# Mutating a minibinder against a Bacillota eL8/eL30-family protein

A phenylalanine on a helix, near a glycine and two alanines, marks the site studied here. The target is a ribosomal protein eL8/eL30/eS12/Gadd45 domain-containing protein from unclassified Bacillota, possibly just one domain of it. All structures and outcomes come from a prediction model's assessment of the interface, not from measurement.

Target sequence: MNPASILGFAQAAGRLASGDGAVERALRQGRAVLVLIAVDAGAVTVRRFQHLCSAAGVPWIHWGRKAVLGSWLGQRPRAVLAVCDPHFARLLREAVGEGETS

Starting binder, 92 residues: NLLDKIAEYLRKAIKEVNDENIRDLAEIFLMLVRRIRELLKESGNSGFDEKLKKVEEKLKNAKNSEEFVEVLKEFLKILEEMKKEKAKKEAQ

Here is the predicted structure of the unmutated complex.
């Protein structure tokens, strides 16, 4: 199953937070299971969310481009996403490969 | 559009279901049918809810890929009916 489908499923199920504010809220509320940071996210954004994820004990990966991630979700470019379900998080990790984590 | 996205995912799953992915797909589509039922309840629209309730129960109880595929086809049919009813109301 490819990453676009997995993210689309998570969004449709109400288990995806997208964008800086929503992801930060999901982390604070303990809903985030995996954070995805776009490879072309700005350095300030990368450092901020790496720090937030570390503080929350939530893993993160660098994958995908802002414009592509946004287009898959029917949204504007998105630098950060939070997967808020362990099944979708596992599927995404498998589809992206055992890639980068915090 | 949510209904269009879920219909697209159903069509893909019907073609791709196998012994390795059936549990993952079942969990995904259980979450999706429950989400649609929640949205129907919030809008006060109960017309399709009873049909979706049956799909939810069948997803829980499907024992093999053949049964699972038939349940996915039923879910897709309901979504296509919901899309037609929505388009019909918007054209009025």
């Amino acid at each position: 199953m490819n990453p676009a489908s997995i993210l689309g499923f998570a969004q449709a199920a109400g288990r995806l937070a997208s964008g800086d504010g929503a992801v930060e809220r999901a982390l604070r509320q303990g809903r985030a299971v995996l954070v995805l940071i776009a490879v072309d996210a700005g350095a300030v954004t990368v450092r901020r969310f790496q720090h937030l994820c570390s503080a929350a004990g939530v893993p993160w990966i660098h994958w995908g481009r802002k414009a592509v991630l946004g287009s898959w979700l029917g949204q504007r470019p998105r630098a950060v996403l939070a997967v808020c379900d362990p099944h979708f998080a596992r599927l995404l990790r498998e589809a992206v490969g055992e890639g980068e984590t915090s | 559009n949510l209904l269009d996205k879920i219909a697209e995912y159903l069509r893909k799953a019907i073609k791709e279901v196998n012994d390795e992915n059936i549990r993952d797909l079942a969990e995904i589509f259980l979450m999706l049918v429950r989400r649609i039922r929640e949205l129907l309840k919030e809008s006060g629209n109960s017309g399709f809810d009873e049909k979706l309730k049956k799909v939810e129960e069948k997803l829980k109880n499907a024992k093999n890929s053949e049964e699972f595929v038939e349940v996915l086809k039923e879910f897709l049919k309901i979504l296509e009916e919901m899309k037609k009813e929505k388009a019909k109301k918007e054209a009025q």

Each design mutates the current lead, initially this helical minibinder, and is compared with it. Residues belong to the binder unless marked as the target's.

## D24R + F29N + M31K

Problem: On the second helix, D24 forms a salt bridge with target R90 and touches target L91. F29 meets target F9, and M31 meets target D85 and F88. What does D24R + F29N + M31K do?

Solution: The design scores below the lead and has no reliable pose. Reversing a charge and replacing nonpolar side chains could each contribute.

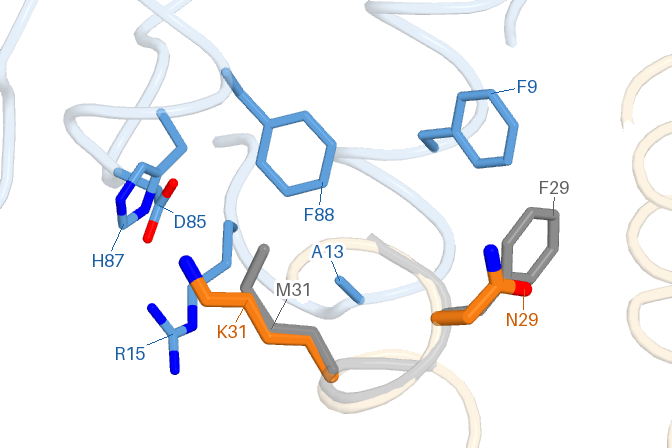
M31K and F29N on the earlier pose near target F9, D85 and F88, with old side chains gray, new ones orange and target residues blue. Throughout, dashed lines are the polar contacts of just the one model drawn; the text goes by what most predictions agree on, which may be fewer bonds.

## Y9V + D24M + I28Y

Problem: Y9, on the first helix, touches target G8 and F9. On the second, D24 pairs with target R90, and I28 contacts target M1, F9, F88 and L91. How does Y9V + D24M + I28Y fare?

Solution: It is less likely to bind, by the model, and its placement is uncertain. Methionine cannot form the salt bridge and tyrosine may be too bulky, but neither is isolated.

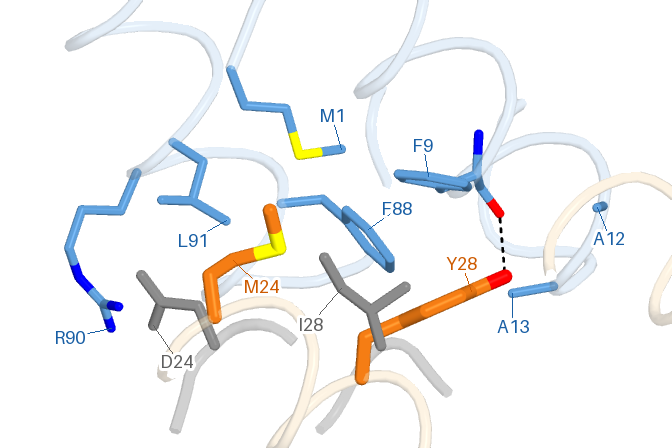
I28Y and D24M near target F9, F88, R90 and L91.

## L2I + K5I + E27K

Problem: On the first helix, L2 touches target A12 and K5 hydrogen-bonds to target Q11. On the second, E27 rests against target H87. What follows from L2I + K5I + E27K?

Solution: The combination is computed to be unfavorable, without a dependable pose. Losing lysine's hydrogen bond is one possible cause among several.

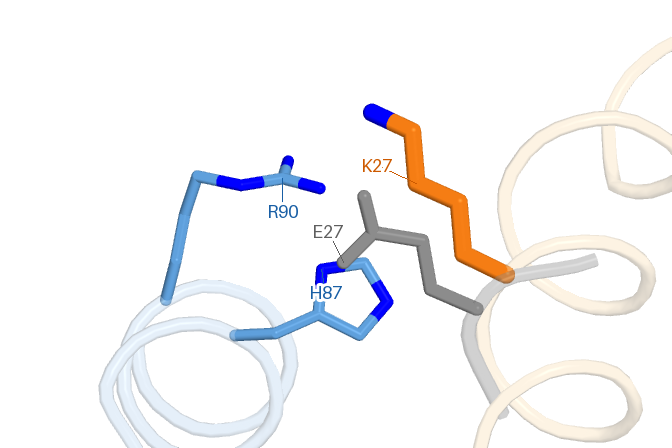
E27K with target H87 and R90.

## E27A

Problem: E27 lies against target H87. What happens when E27A trims it to a methyl group?

Solution: The design scores about level with the lead, which stays. Alanine still touches target H87, suggesting that the acid is dispensable. D24 gains a hydrogen bond to that histidine and M31 reaches target R15, while I28 loses target M1.

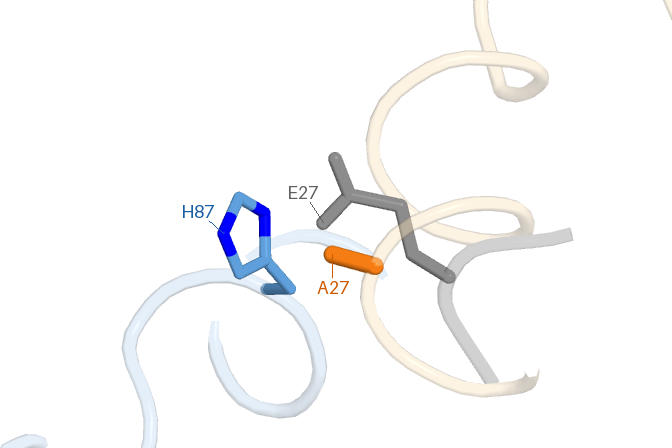
E27A beside target H87.

## I28Q

Problem: I28 sits among target M1, F9, F88 and L91. How does the polar mutation I28Q compare?

Solution: It is inferior by the score, and the model cannot place it reliably. A long side chain ending in an amide may fit these nonpolar surroundings poorly.

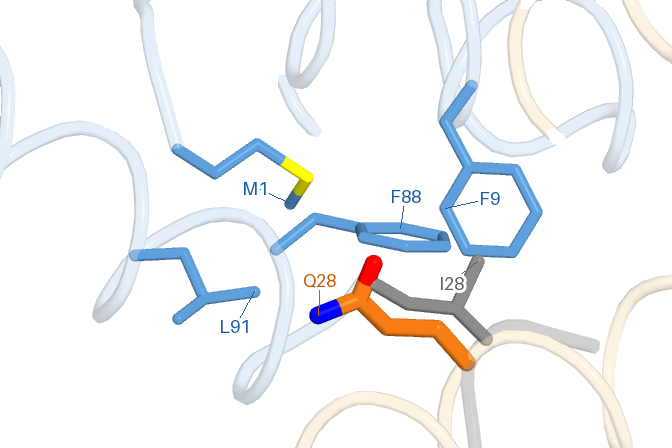
I28Q among target M1, F9, F88 and L91.

## D24E

Problem: D24 bridges to target R90 beside target L91. What comes of D24E, which keeps the charge and adds a methylene?

Solution: Glutamate scores below aspartate and leaves the pose uncertain. Charge alone seems insufficient, so reach may matter too.

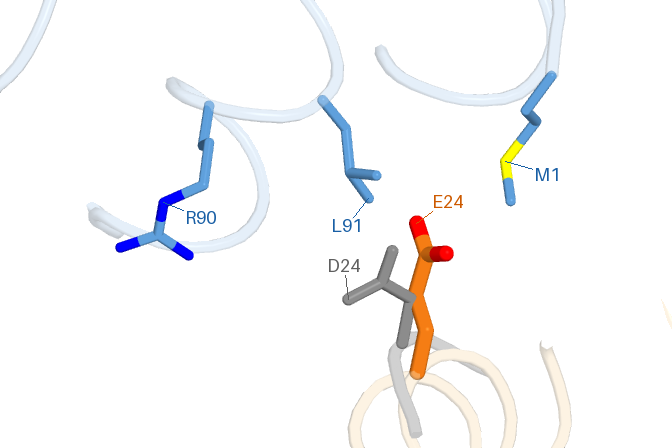
D24E near target M1, R90 and L91.

## D24S

Problem: D24S replaces the partner of target R90 with a short, neutral side chain. What is the effect?

Solution: Binding is less likely, by the model, and no trustworthy pose emerges. Position 24 probably needs a negative charge as well as a short reach.

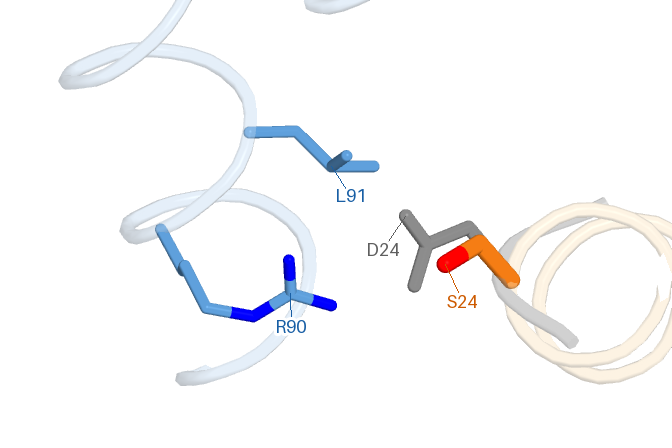
D24S on the earlier pose, with target R90 and L91.

## E27T

Problem: E27T puts a small, branched residue where glutamate touches target H87. How does it score?

Solution: It scores above the lead and is carried forward. Threonine keeps the histidine contact. It may fit more snugly than glutamate or alanine, though the contacts do not explain the gain.

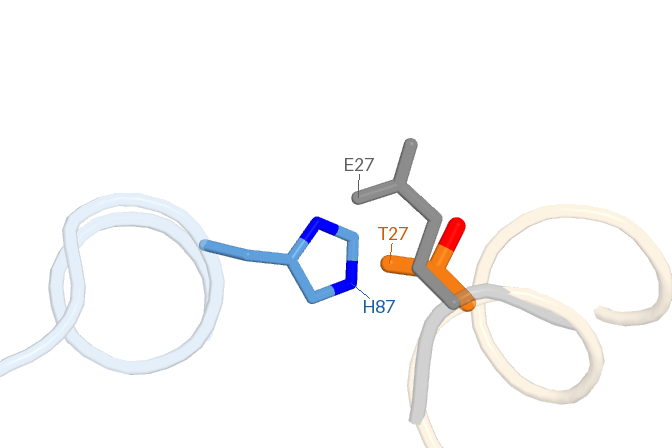
E27T beside target H87.

## D24Q

Problem: In the current lead, D24 touches target H87 and L91 and pairs with target R90. What does the amide of D24Q do here?

Solution: The mutation is computed to be strongly unfavorable, with no credible pose. Glutamine is both longer and neutral, again suggesting a need for a short acid.

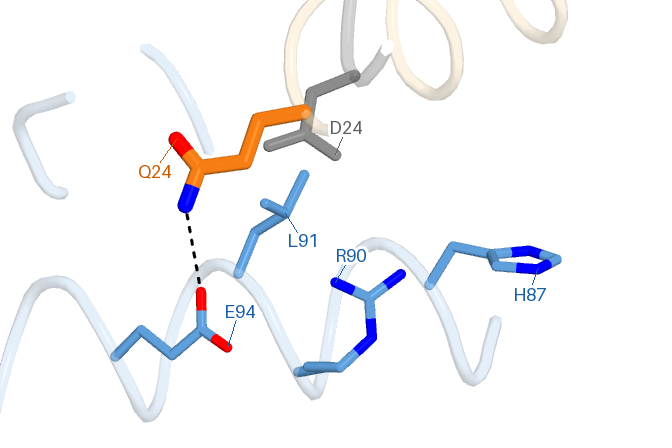
D24Q with target H87, R90, L91 and E94.

## I28S

Problem: I28 now contacts target M1, F9 and F88. What results from I28S, which makes it small and polar?

Solution: The design is superior by the score and becomes the lead. Serine still touches target F9 and F88 and adds a hydrogen bond to target H87. Since glutamine fared poorly, the benefit probably comes from small size and a well-placed hydroxyl, rather than polarity in general.

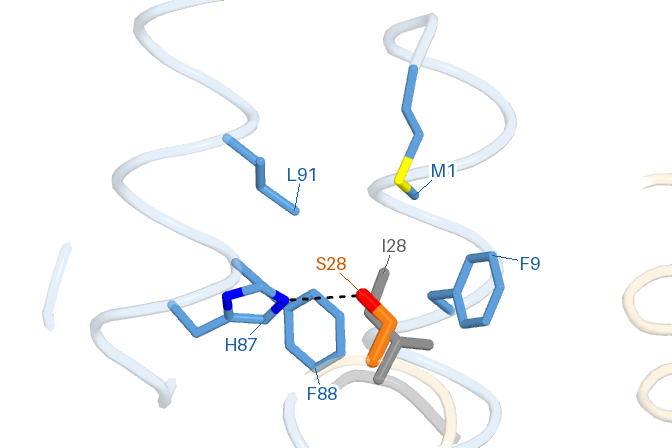
I28S among target M1, F9, H87, F88 and L91.

## S28K + F29A + M31F

Problem: S28 hydrogen-bonds to target H87, F29 touches target F9, and M31 lies along target D85, H87 and F88. How does S28K + F29A + M31F fare?

Solution: It is much less likely to bind, by the model, and cannot be placed with confidence. Crowding at 28 or 31 and lost aromatic contact at 29 are all plausible causes.

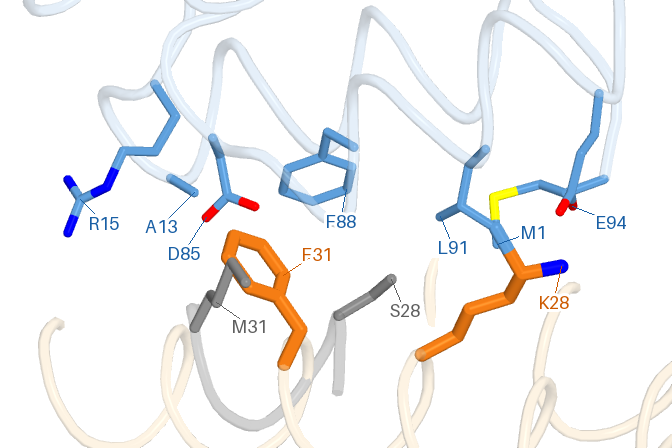
M31F and S28K near target D85, F88 and L91.

## K12Q

Problem: K12, on the first helix, only grazes target S5. What does K12Q do?

Solution: It scores far below the lead, and the pose becomes unreliable. So faint a contact does not explain so large a drop.

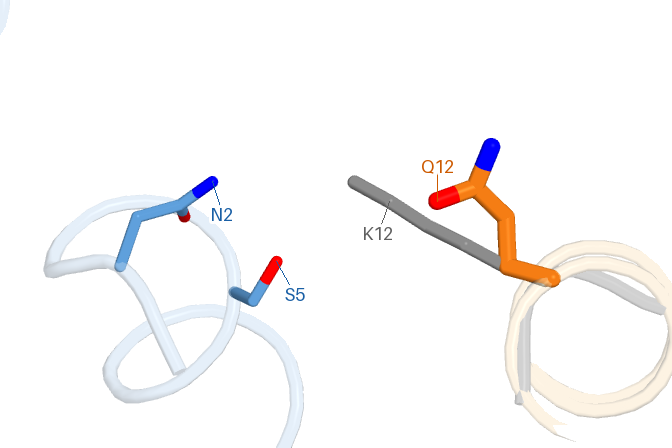
K12Q on the earlier pose, near target N2 and S5.

## M31R

Problem: M31 contacts target D85, H87 and F88. What happens when M31R brings a positive charge near that aspartate?

Solution: The design is far inferior by the score and lacks a convincing pose. Methionine's flexible, nonpolar chain may suit the neighboring rings better than a bulky charged group does.

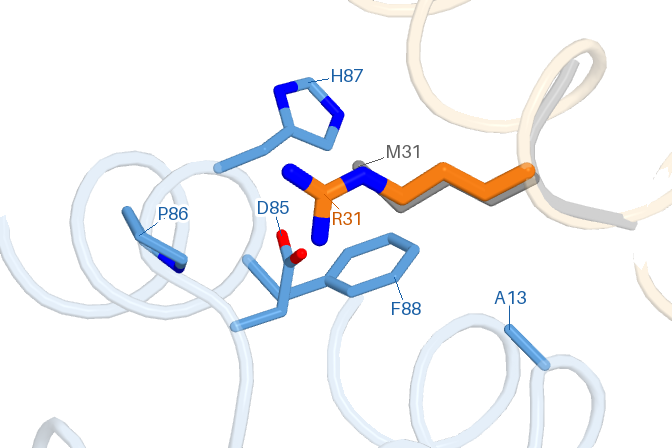
M31R on the earlier pose, with target D85, H87 and F88.

## L32E

Problem: L32, on the second helix, covers target F9, A12 and A13. How does the acid introduced by L32E compare?

Solution: It is computed to be unfavorable. Glutamate forms a salt bridge with target R15, and the binder shifts. Y9 moves from target G8 to target A13 and F88, K12 reaches target G8, and L2 and K5 lose their partners. The new bridge apparently cannot repay the lost nonpolar contact.

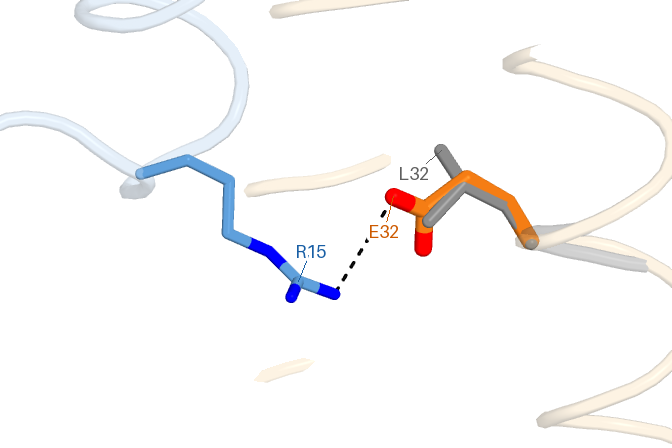
L32E and target R15, with the old binder laid onto the new pose.

## L2F + T27V + F29L

Problem: L2 touches target A12, T27 target H87, and F29 target F9. What follows when L2F + T27V + F29L reshapes these contacts?

Solution: The design scores far below the lead, with no dependable placement. Nonpolar character alone seems not to be enough, although the responsible mutation is unknown.

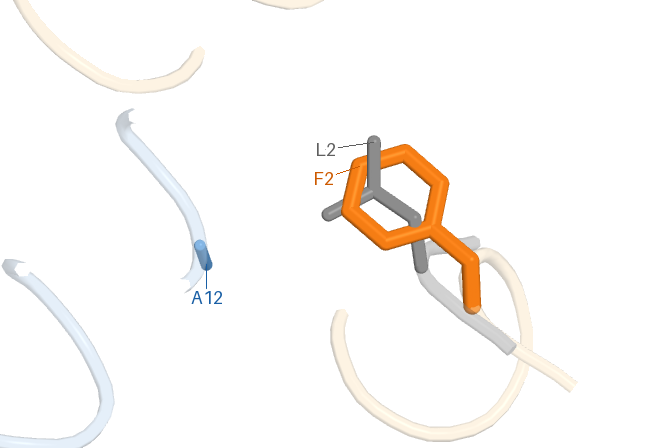
L2F on the earlier pose, beside target A12.

## S28L

Problem: S28 touches target F9 and F88 and hydrogen-bonds to target H87. What does the larger, nonpolar side chain of S28L do?

Solution: It makes binding much less likely, by the model. Leucine reaches target M1, F9, F88 and L91, as the starting isoleucine did, but cannot form the hydrogen bond. That bond and a compact fit probably outweigh broader contact.

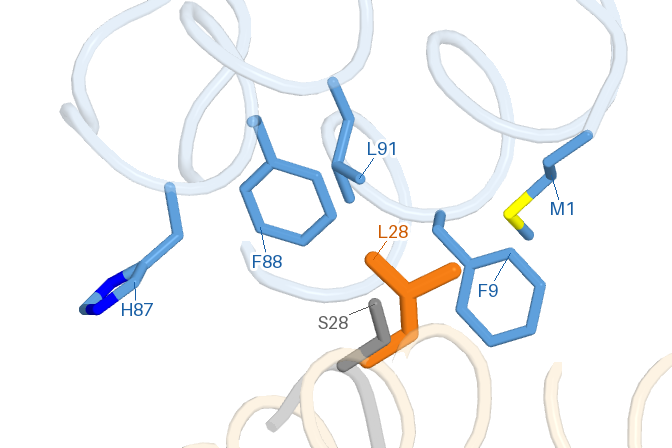
S28L among target M1, F9, H87, F88 and L91.

## D24E with T27 and S28

Problem: D24 pairs with target R90, touches target L91 and lies near the like charge of target E94. How does D24E fare in the current lead?

Solution: It is far inferior by the score. Glutamate touches target H87 and L91 and remains near target E94, but the salt bridge is gone. The extra length seems to misplace the carboxylate.

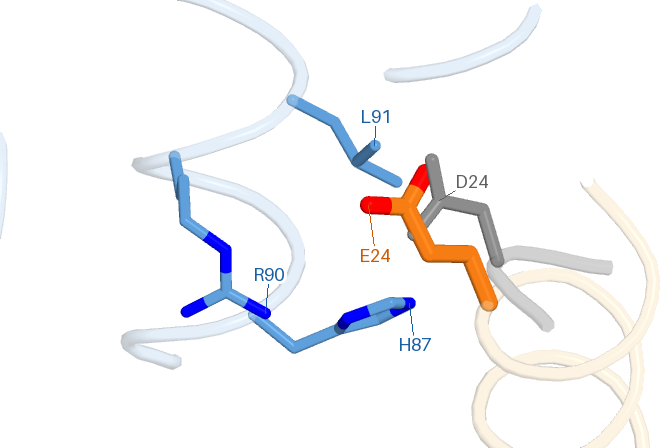
D24E with target H87, R90 and L91.

## K12Q + L32I + K60R

Problem: K12 brushes target S5, L32 covers target F9, A12 and A13, and K60, on the third helix, has no stable target contact. What does K12Q + L32I + K60R do?

Solution: The combination is computed to be favorable, and all three mutations are kept. I32 retains leucine's partners, while Q12 and R60 make no lasting target contact. K5 gains a hydrogen bond to the backbone of target L73, I6 meets target A12, and D24's backbone hydrogen-bonds to target H87. Isoleucine may reseat the helices subtly, but no mutation can be credited alone. K12Q scored far lower by itself, so its effect appears to depend on context.

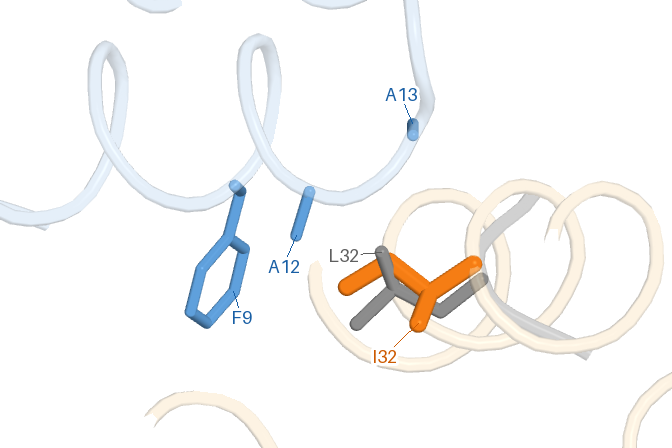
L32I against target F9, A12 and A13.

## Y9A

Problem: Y9 lies against target G8 and F9. What happens when Y9A removes its ring?

Solution: The design is more likely to bind, by the model, and takes the lead. A9 still touches target F9. K5 now rests against target Q11, A13 meets target F9, and E16 reaches target M1, while L2 loses target A12 and I32 loses target F9. Removing bulk may let the first helix settle closer. Valine here was tested only alongside other mutations, so it says little about size.

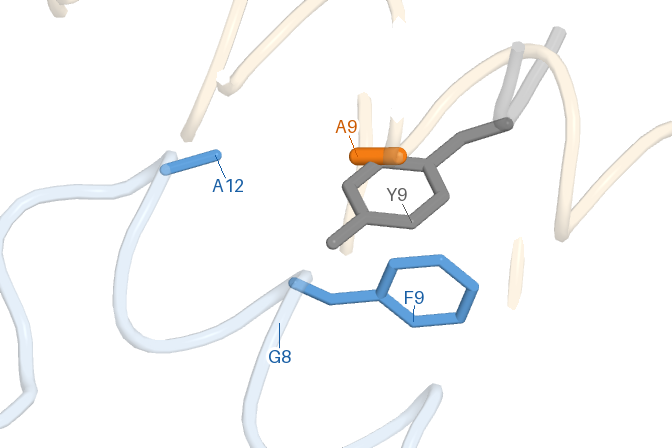
Y9A with target G8, F9 and A12.

## The final design

The best design carries Y9A + K12Q + E27T + I28S + L32I + K60R. It scores far above the starting binder, and its predicted interface is confident.

Final sequence: NLLDKIAEALRQAIKEVNDENIRDLATSFLMIVRRIRELLKESGNSGFDEKLKKVEEKLRNAKNSEEFVEVLKEFLKILEEMKKEKAKKEAQ

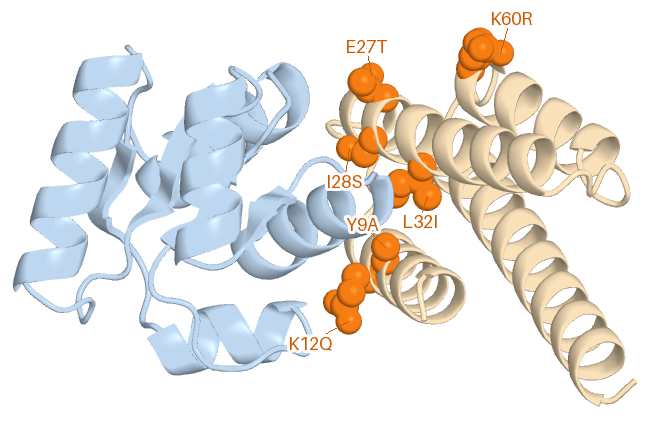
The final complex, with the target pale blue, the binder pale orange and the side chains that differ from the start as orange spheres.

## What this target wants

The predictions favor surrounding target F9 with a mix of small side chains (A9, A13, S28) and larger nonpolar ones (L25, F29). Target H87 is best served by threonine at 27 and a hydrogen-bonding serine at 28. Position 24 favors aspartate, paired with target R90, over every replacement tried. Methionine suits 31, beside target H87 and F88, and leucine or isoleucine suits 32, over target A12 and A13.

Polar contacts complete the modelled interface, although their individual value is untested. K5 hydrogen-bonds to the backbone of target L73, E16 to target N2 and S5, and R35 to the backbone of target Q11 and A12.

The predictions argue against lengthening or neutralizing D24, placing long side chains at 28, and introducing charge at 31 or 32, even where an oppositely charged target residue lies nearby.